# Residue replacements in a nanobody against a SnoaL-like protein

The site on this SnoaL-like domain-containing protein, from unclassified Candidatus Saccharibacteria, poses a problem of mixed chemistry. Arginines and acidic residues lie among methionines, valines and a leucine, so a binder must cover nonpolar surface while accommodating both kinds of charge. All structures and outcomes here are computed, not measured.

Target sequence: MSSNGKFDIKNLKRAWESGDVSQLMANYAEGFKQTEMDASTPPSNPRLRTRQQFADVVESGLARGAKMTLSNLVPGQKQAAYGFSCLMPSGVKMVGNTILELKNGKIIKDTTVQVLDK

Starting nanobody: QVKLEESGGGLVQAGGSLRLSCAASGSISDDYDIGWFRQAPGKEREFVADIDLSDGRTYYADSVKGRFTIYRDNYKNTVYLQMNSLKPEDTAVYYCNAFSVPGQTAYWGQGTQVTVSS

Modelled complex:
């Protein structure tokens, strides 16, 4: 008796690692928001992205050959989490951790903390 | 905030040339890549060319190597795409894109139409 949209973090990993933007964005709800923090943002004013802003960043990076690897997958149905690394062809590297909030099998919120290796 | 304006599109016969311009307003630091993407009817937007503002390195899709050249005006906040030996397959809306990996910030222009007639 499965409702539509059961969340599968292994599918998310495959989508990120394939670089298929349409397949990836299908996991994200229409009202999705991302909160992203790194060394360049103050803790009281993190970087906030709408679904479209997030999609723009993802497309811009993946189409340029950004290589994402997801690890340390923590499955769940209300929350999930993963670690990641990202390598740009330029040599820029990032590593981080993301906590996801889920509703109806879709990601509604992403909280990401990351650091650059460059 | 960065705003991108494309210009230089138009109708041209196969074998001809066009130069596209992408004028950026606002502050662009040297950690941005400025590039061109294109979208033909019924297709996903695809990468064409990119220039790394920090070191001037350029990257090209295989389909345009040897025919297209991306470059920056040292005195203007403008990136150009010189398109030579144009083919009907190059017909698309061409979008300028600015992308910063450290900030994971992306901006798209509105696009300029290029039509190559046989």
């Amino acid at each position: 008796m499965s409702s539509n949209g059961k969340f599968d973090i292994k599918n998310l990993k495959r989508a990120w690692e394939s670089g298929d933007v349409s397949q990836l964005m299908a996991n994200y709800a229409e009202g999705f928001k991302q909160t992203e923090m790194d060394a360049s943002t103050p803790p009281s004013n993190p970087r906030l992205r709408t679904r479209q802003q997030f999609a723009d960043v993802v497309e811009s990076g993946l189409a340029r050959g950004a290589k994402m690897t997801l690890s340390n997958l923590v499955p769940g149905q209300k929350q999930a989490a993963y670690g990641f690394s990202c390598l740009m062809p330029s040599g820029v590297k990032m590593v981080g951790n993301t906590i996801l909030e889920l509703k109806n099998g879709k990601i509604i919120k992403d909280t990401t903390v990351q650091v650059l290796d460059k | 905030q960065v705003k991108l304006e494309e210009s230089g599109g138009g109708l041209v016969q196969a074998g001809g040339s066009l130069r596209l311009s992408c004028a950026a307003s606002g502050s662009i630091s040297d950690d941005y890549d400025i590039g061109w993407f294109r979208q033909a009817p019924g297709k996903e937007r695809e990468f064409v060319a990119d220039i790394d503002l920090s070191d001037g390195r350029t990257y090209y899709a295989d389909s345009v190597k040897g025919r297209f050249t991306i470059y920056r005006d040292n005195y203007k906040n403008t990136v150009y795409l010189q398109m030579n030996s144009l083919k009907p397959e190059d017909t698309a809306v061409y979008y300028c894109n600015a992308f910063s990996v450290p900030g994971q910030t992306a901006y798209w222009g509105q696009g300029t139409q290029v039509t190559v007639s046989s």

Numbering is sequential along each chain, not by antibody convention, and residues are the binder's unless assigned to the target. Each trial is compared with the parent sequence, the best design so far.

Trial 1. Asn97 to Leu and Ala106 to Phe, both in CDR3, give a large predicted loss of affinity. In the parent, Asn97 hydrogen-bonds to target Ser60 and Arg64, and Ala106 rests against target Asp56 and Val57. The variant has no reliable pose; lost hydrogen bonds or crowding could be responsible.

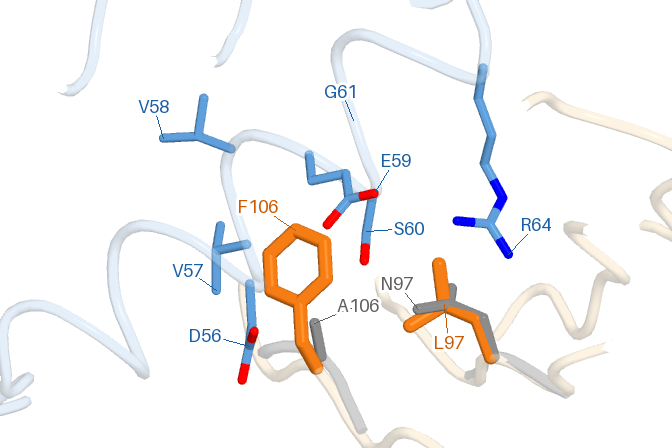
Asn97 to Leu and Ala106 to Phe overlaid on the parent pose near target Asp56, Val57, Ser60 and Arg64, with old side chains gray, new ones orange and target residues blue. In every panel, a dashed line is a polar contact in that particular model; the text follows the consensus of the predictions, so the two can differ.

Trial 2. With Gly35 to Ile, Asp52 to Glu, Pro102 to Phe and Thr105 to Ala, predicted affinity falls sharply. Pro102 originally lies against target Leu116, while the other three make only glancing contacts. The variant cannot be placed confidently, leaving the cause unresolved.

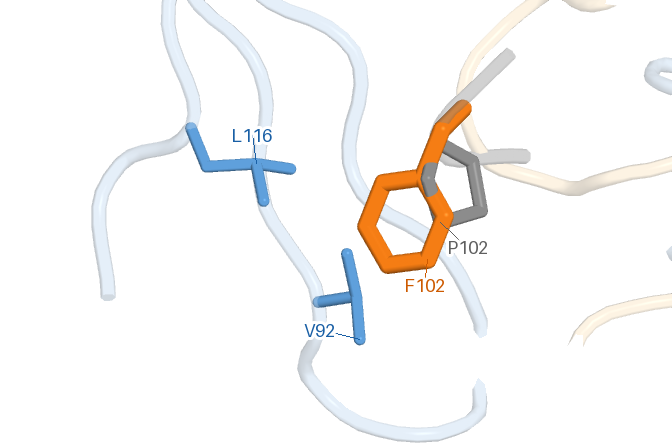
Pro102 to Phe beside target Val92 and Leu116.

Trial 3. With Gln104 to Ser, the modelled binder appears to bind about as tightly. Serine gives up contact with target Met94 and a hydrogen bond to target Gln114, but keeps the backbone bond to target Arg49. The glutamine side chain seems dispensable, although the parent retains it.

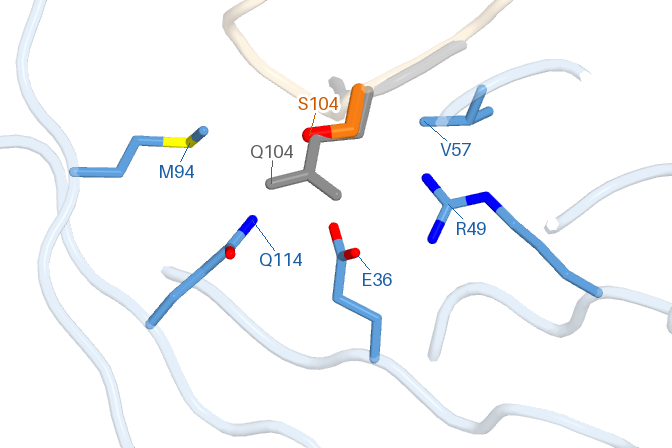
Gln104 to Ser beside target Arg49, Met94 and Gln114.

Trial 4. Pro102 to Ile gives a predicted gain of affinity and is carried forward. Both residues contact target Leu116, and the branched isoleucine may fit that nonpolar surface better. The gain comes despite Gln104 losing its hydrogen bond to target Gln114.

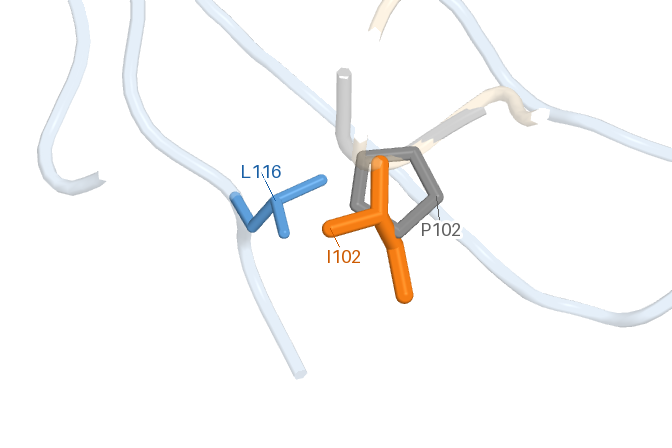
Pro102 to Ile beside target Leu116.

Trial 5. For Asn97 to Leu with Gly103 to Tyr, predicted affinity drops steeply, and no dependable pose emerges. Leucine cannot reproduce the asparagine's side-chain hydrogen bonds, while tyrosine might disturb the backbone bond from Gly103 to target Arg47.

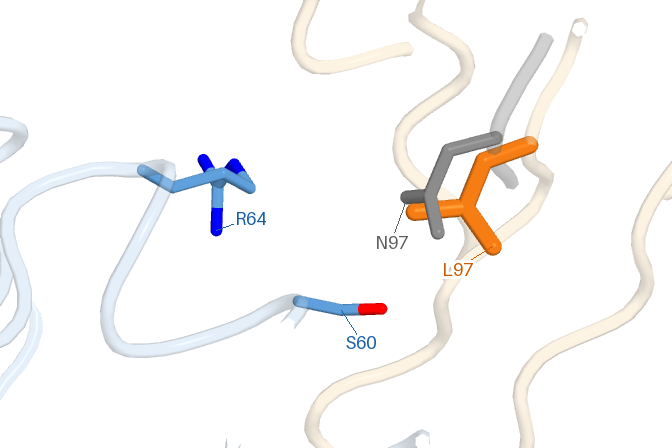
Asn97 to Leu beside target Ser60 and Arg64.

Trial 6. With Gly35 to Asp and Gly103 to Phe, the binder is expected to bind far less tightly. Gly35, in CDR1, grazes target Arg64, so an acid might seem complementary. The variant's placement is uncertain, but either glycine may occupy a space too small for its replacement.

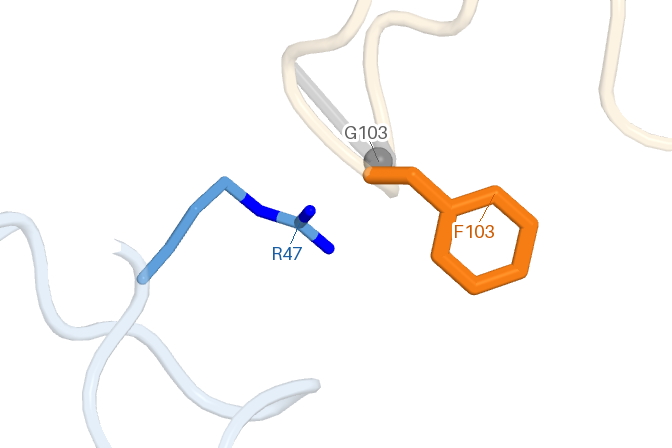
Gly103 to Phe beside target Arg47.

Trial 7. Val101 to Ala brings essentially no predicted change in affinity and is not adopted. Alanine still meets target Met88 and Val92, suggesting that a methyl group suffices. Elsewhere, Asp33 gains a salt bridge to target Arg64.

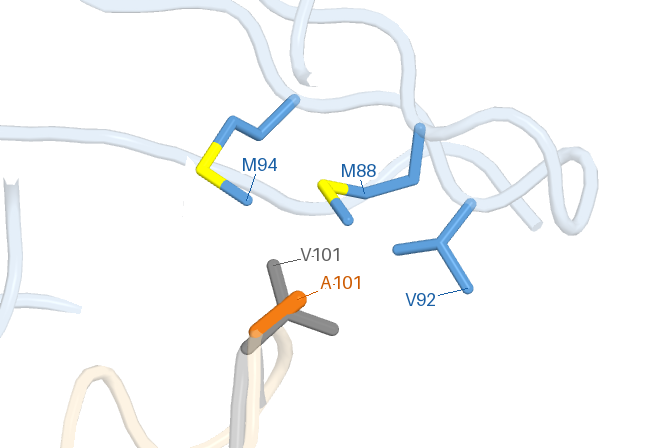
Val101 to Ala beside target Met88, Val92 and Met94.

Trial 8. Predicted affinity for the Thr105 to Gln variant stays about the same, and the parent stands. Threonine only skims target Val57, and glutamine adds an equally light contact with target Arg47, as suits a peripheral position. The Asp33 salt bridge appears again.

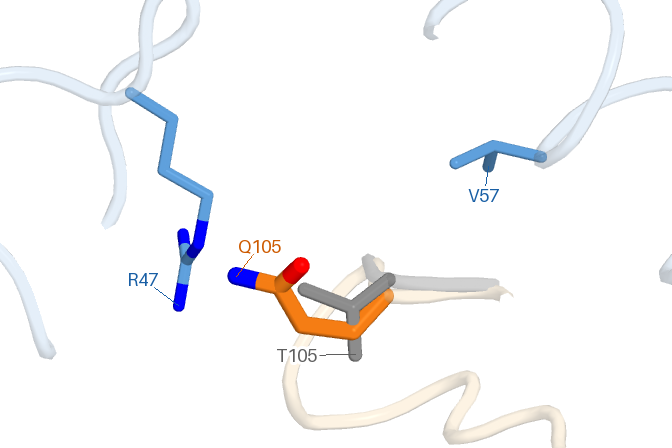
Thr105 to Gln beside target Arg47 and Val57.

Trial 9. Asp50 to Tyr, Asn97 to Lys, Val101 to Met and Gly103 to Trp give a large predicted loss, with no trustworthy pose. Target Arg64 is deprived of its salt-bridge partner, Asp50 in CDR2, and lysine would put a positive charge nearby. Either could hurt, as could the added bulk.

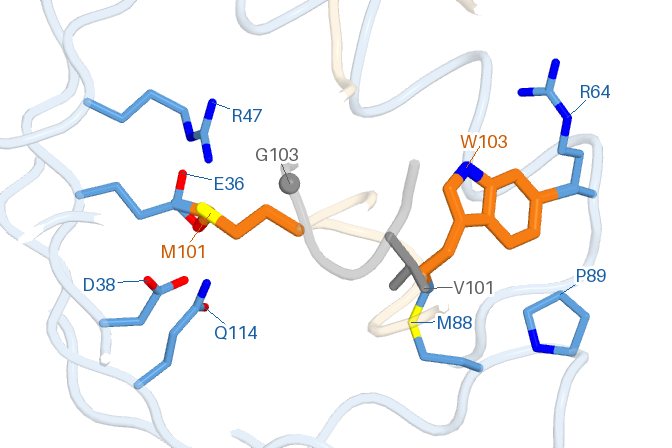
Val101 to Met and Gly103 to Trp near target Arg47, Met88 and Gln114.

Trial 10. For Asn97 to Leu with Ile102 to Leu, predicted affinity falls greatly, and the pose is unresolved. Exchanging isomers against target Leu116 is chemically mild, so suspicion rests on Leu97, shared with trials 1 and 5.

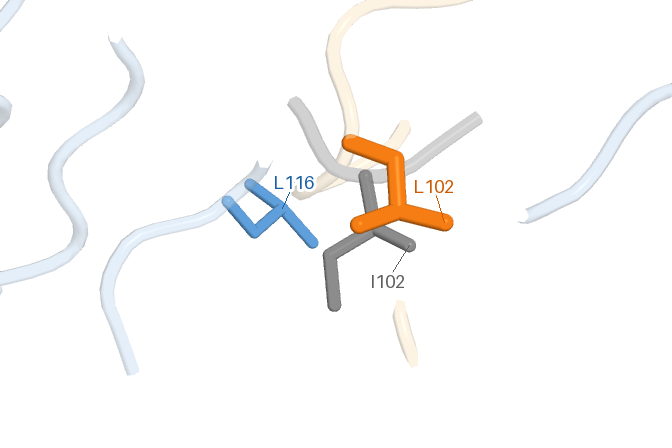
Ile102 to Leu overlaid on the parent pose beside target Leu116.

Trial 11. With Gly35 to Asn, Asn97 to Met, Ile102 to Asn and Gly103 to Gln, modelled binding is much weaker. No reliable complex is available, but the replacements plausibly invert the chemistry: a nonpolar residue would face target Ser60 and Arg64, and a polar one target Leu116.

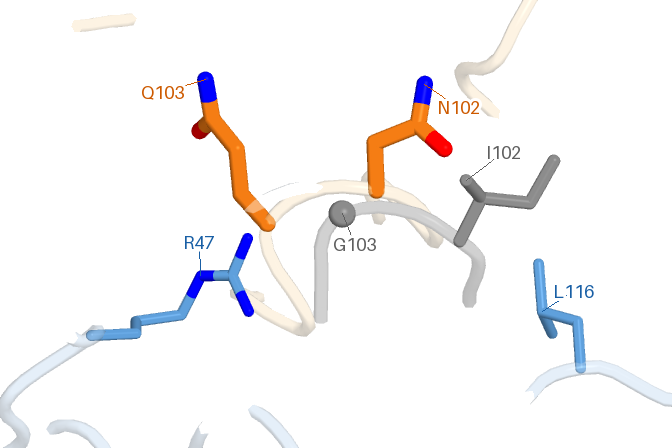
Ile102 to Asn and Gly103 to Gln overlaid on the parent pose near target Arg47 and Leu116.

Trial 12. Ala106 to Ser gives a predicted loss of affinity. Serine stays against target Asp56 and Val57 and adds hydrogen bonds to the target's Asp56 backbone and Ser60. Elsewhere, Asp33 gains its salt bridge and Phe99 loses contact with target Met88. The new bonds may not repay the cost of stripping water from the hydroxyl.

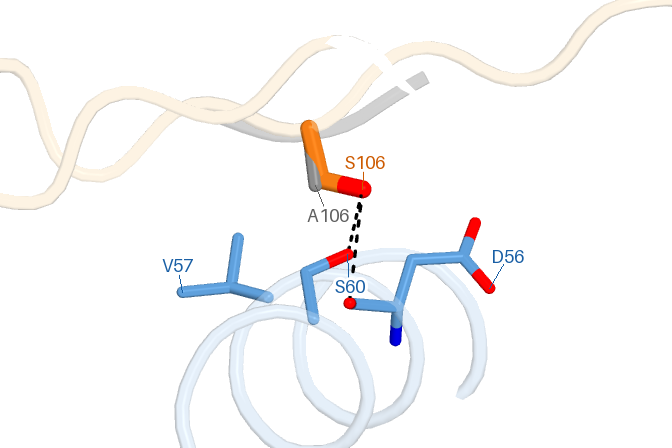
Ala106 to Ser beside target Asp56, Val57 and Ser60.

Trial 13. With Val101 to Ala, Gly103 to Leu, Gln104 to Ser and Thr105 to Gln, predicted affinity goes up, and all four enter the parent sequence. Ser104 adds hydrogen bonds to target Glu36 and Arg49, Leu103 preserves the backbone bond to target Arg47, and Ile102 takes over contact with target Val92 from position 101. Phe37 and Ala106 lose some packing. Three of these replacements are neutral alone, implicating either Leu103 or the combination.

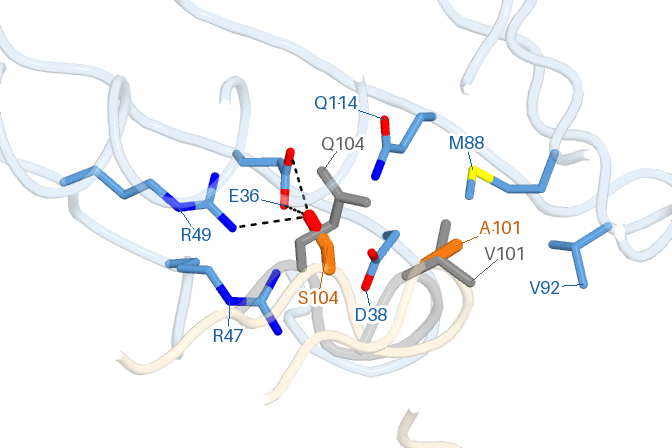
Gln104 to Ser and Val101 to Ala near target Glu36, Arg49, Met88 and Val92.

Trial 14. With Asp50 to Ser, Ile102 to Tyr, Ser104 to Phe and Gln105 to Val, the binder is predicted to bind less tightly. Tyr102 keeps the isoleucine's partners, while Phe104 and Val105 settle against target Val57 and Arg47, respectively. This packing apparently cannot offset losing the Asp50 salt bridge, the Ser104 side-chain hydrogen bonds and the backbone bond between Asn97 and target Arg64.

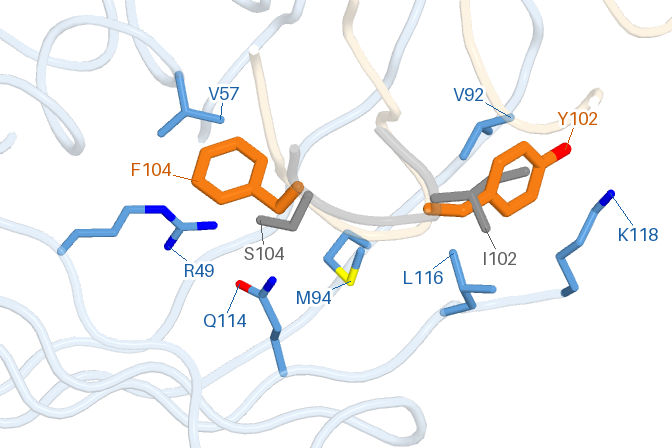
Ser104 to Phe and Ile102 to Tyr near target Arg49, Val57, Val92 and Leu116.

Trial 15. Asp33 to Ser, Gly35 to Ser, Phe99 to Leu and Ile102 to Leu give a large predicted loss. Both serines hydrogen-bond to target Arg64, but its salt bridge with Asp33 disappears. Leu99 no longer reaches target Gly61 or Met88, and Leu102 misses target Val92. Hydrogen bonds to target Glu36 and Arg47 also vanish, suggesting a wider loosening of CDR3.

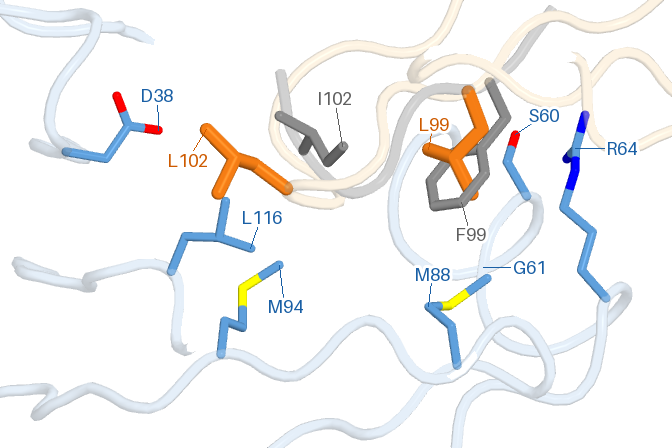
Phe99 to Leu and Ile102 to Leu near target Gly61, Arg64, Met88 and Leu116.

Trial 16. For the reversions Leu103 to Gly and Gln105 to Thr, predicted affinity goes down. The backbone bond to target Arg47 persists, but Ser104 trades a hydrogen bond with target Arg49 for one with target Gln114. Given trial 8, position 103 is the likelier cause, perhaps because glycine makes the loop more flexible.

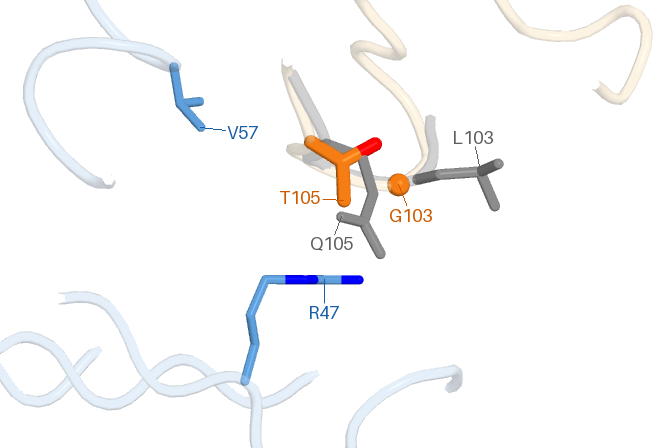
Leu103 to Gly and Gln105 to Thr near target Arg47 and Val57.

Trial 17. With Asn97 to Gln and Ser104 to Glu, computed binding is far weaker. Gln97 still hydrogen-bonds to target Ser60 and Arg64 but loses the backbone bond. Glu104 forms salt bridges with target Arg47 and Arg49, yet approaches the target's acidic Glu36 and Asp38. Repulsion may contribute, along with lost packing at Phe99, Ile102 and Ala106.

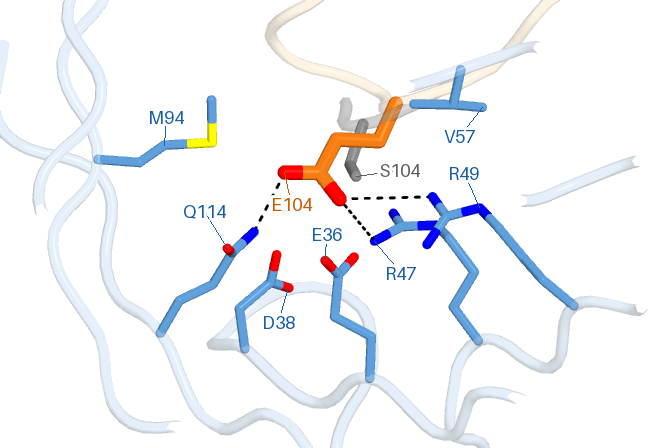
Ser104 to Glu beside target Glu36, Asp38, Arg47 and Arg49.

Trial 18. Asp52 to Ser and Ala106 to Val give a predicted gain of affinity, and both are kept. Valine covers target Asp56 and Val57, where alanine meets only the latter. Tyr59 also gains contact with target Arg64, and Ser104 with target Arg47. Position 52 makes no persistent contact either way, so valine is the more plausible contributor, though it is not tested alone.

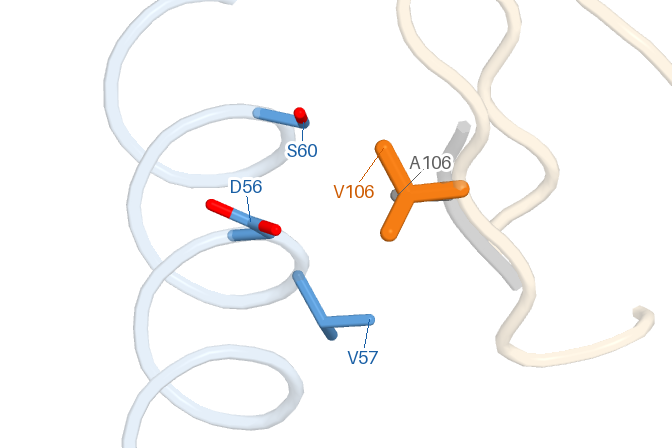
Ala106 to Val beside target Asp56, Val57 and Ser60.

Trial 19. For Gly35 to Tyr with Leu103 to His, the prediction is a large loss of affinity, without a credible pose. A ring at position 35 may crowd target Arg64, and histidine may unsettle the backbone bond to target Arg47.

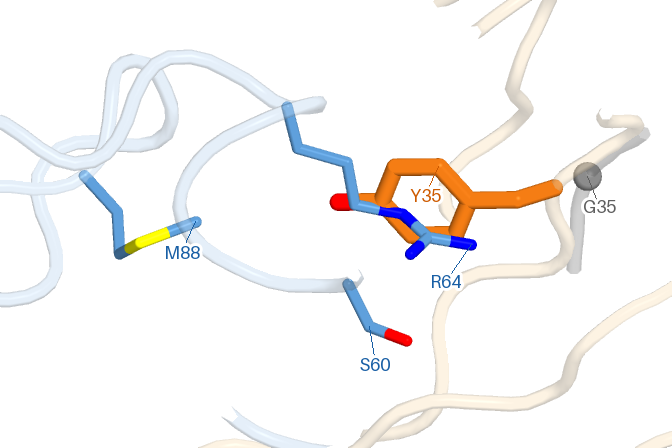
Gly35 to Tyr overlaid on the parent pose near target Ser60, Arg64 and Met88.

The best design overall comes from trial 18 and carries Ser52, Ala101, Ile102, Leu103, Ser104, Gln105 and Val106. Its interface is modelled confidently, and its predicted binding is far better than that of the starting nanobody.

Final sequence: QVKLEESGGGLVQAGGSLRLSCAASGSISDDYDIGWFRQAPGKEREFVADISLSDGRTYYADSVKGRFTIYRDNYKNTVYLQMNSLKPEDTAVYYCNAFSAILSQVYWGQGTQVTVSS

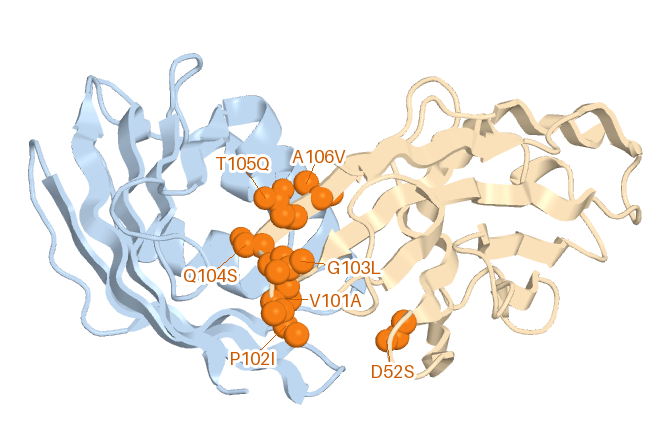
The final complex, with the target pale blue, the binder pale orange and side chains that differ from the start as orange spheres.

The predictions favor a binder that surrounds target Arg64 with an acid at position 50, a short amide at 97 and an aromatic ring at 99, while leaving glycine at 35. Framework residues Phe37, Arg45 and Trp108 support this helical part of the site but are untested. In CDR3, they favor aliphatic side chains: a small one at 101 against target Met88, isoleucine at 102 against target Val92 and Leu116, and probably leucine at 103 and valine at 106. Serine at 104 suits the mixed charges of target Glu36 and Arg49, beside backbone bonds to target Arg47 and Arg49.

The predictions disfavor every variant that alters Gly35 or Asn97, although neither is changed alone. They also argue against serine at 106 and, less directly, an acid at 104. Extra polar contacts are not expected to help when they come at the cost of nonpolar packing.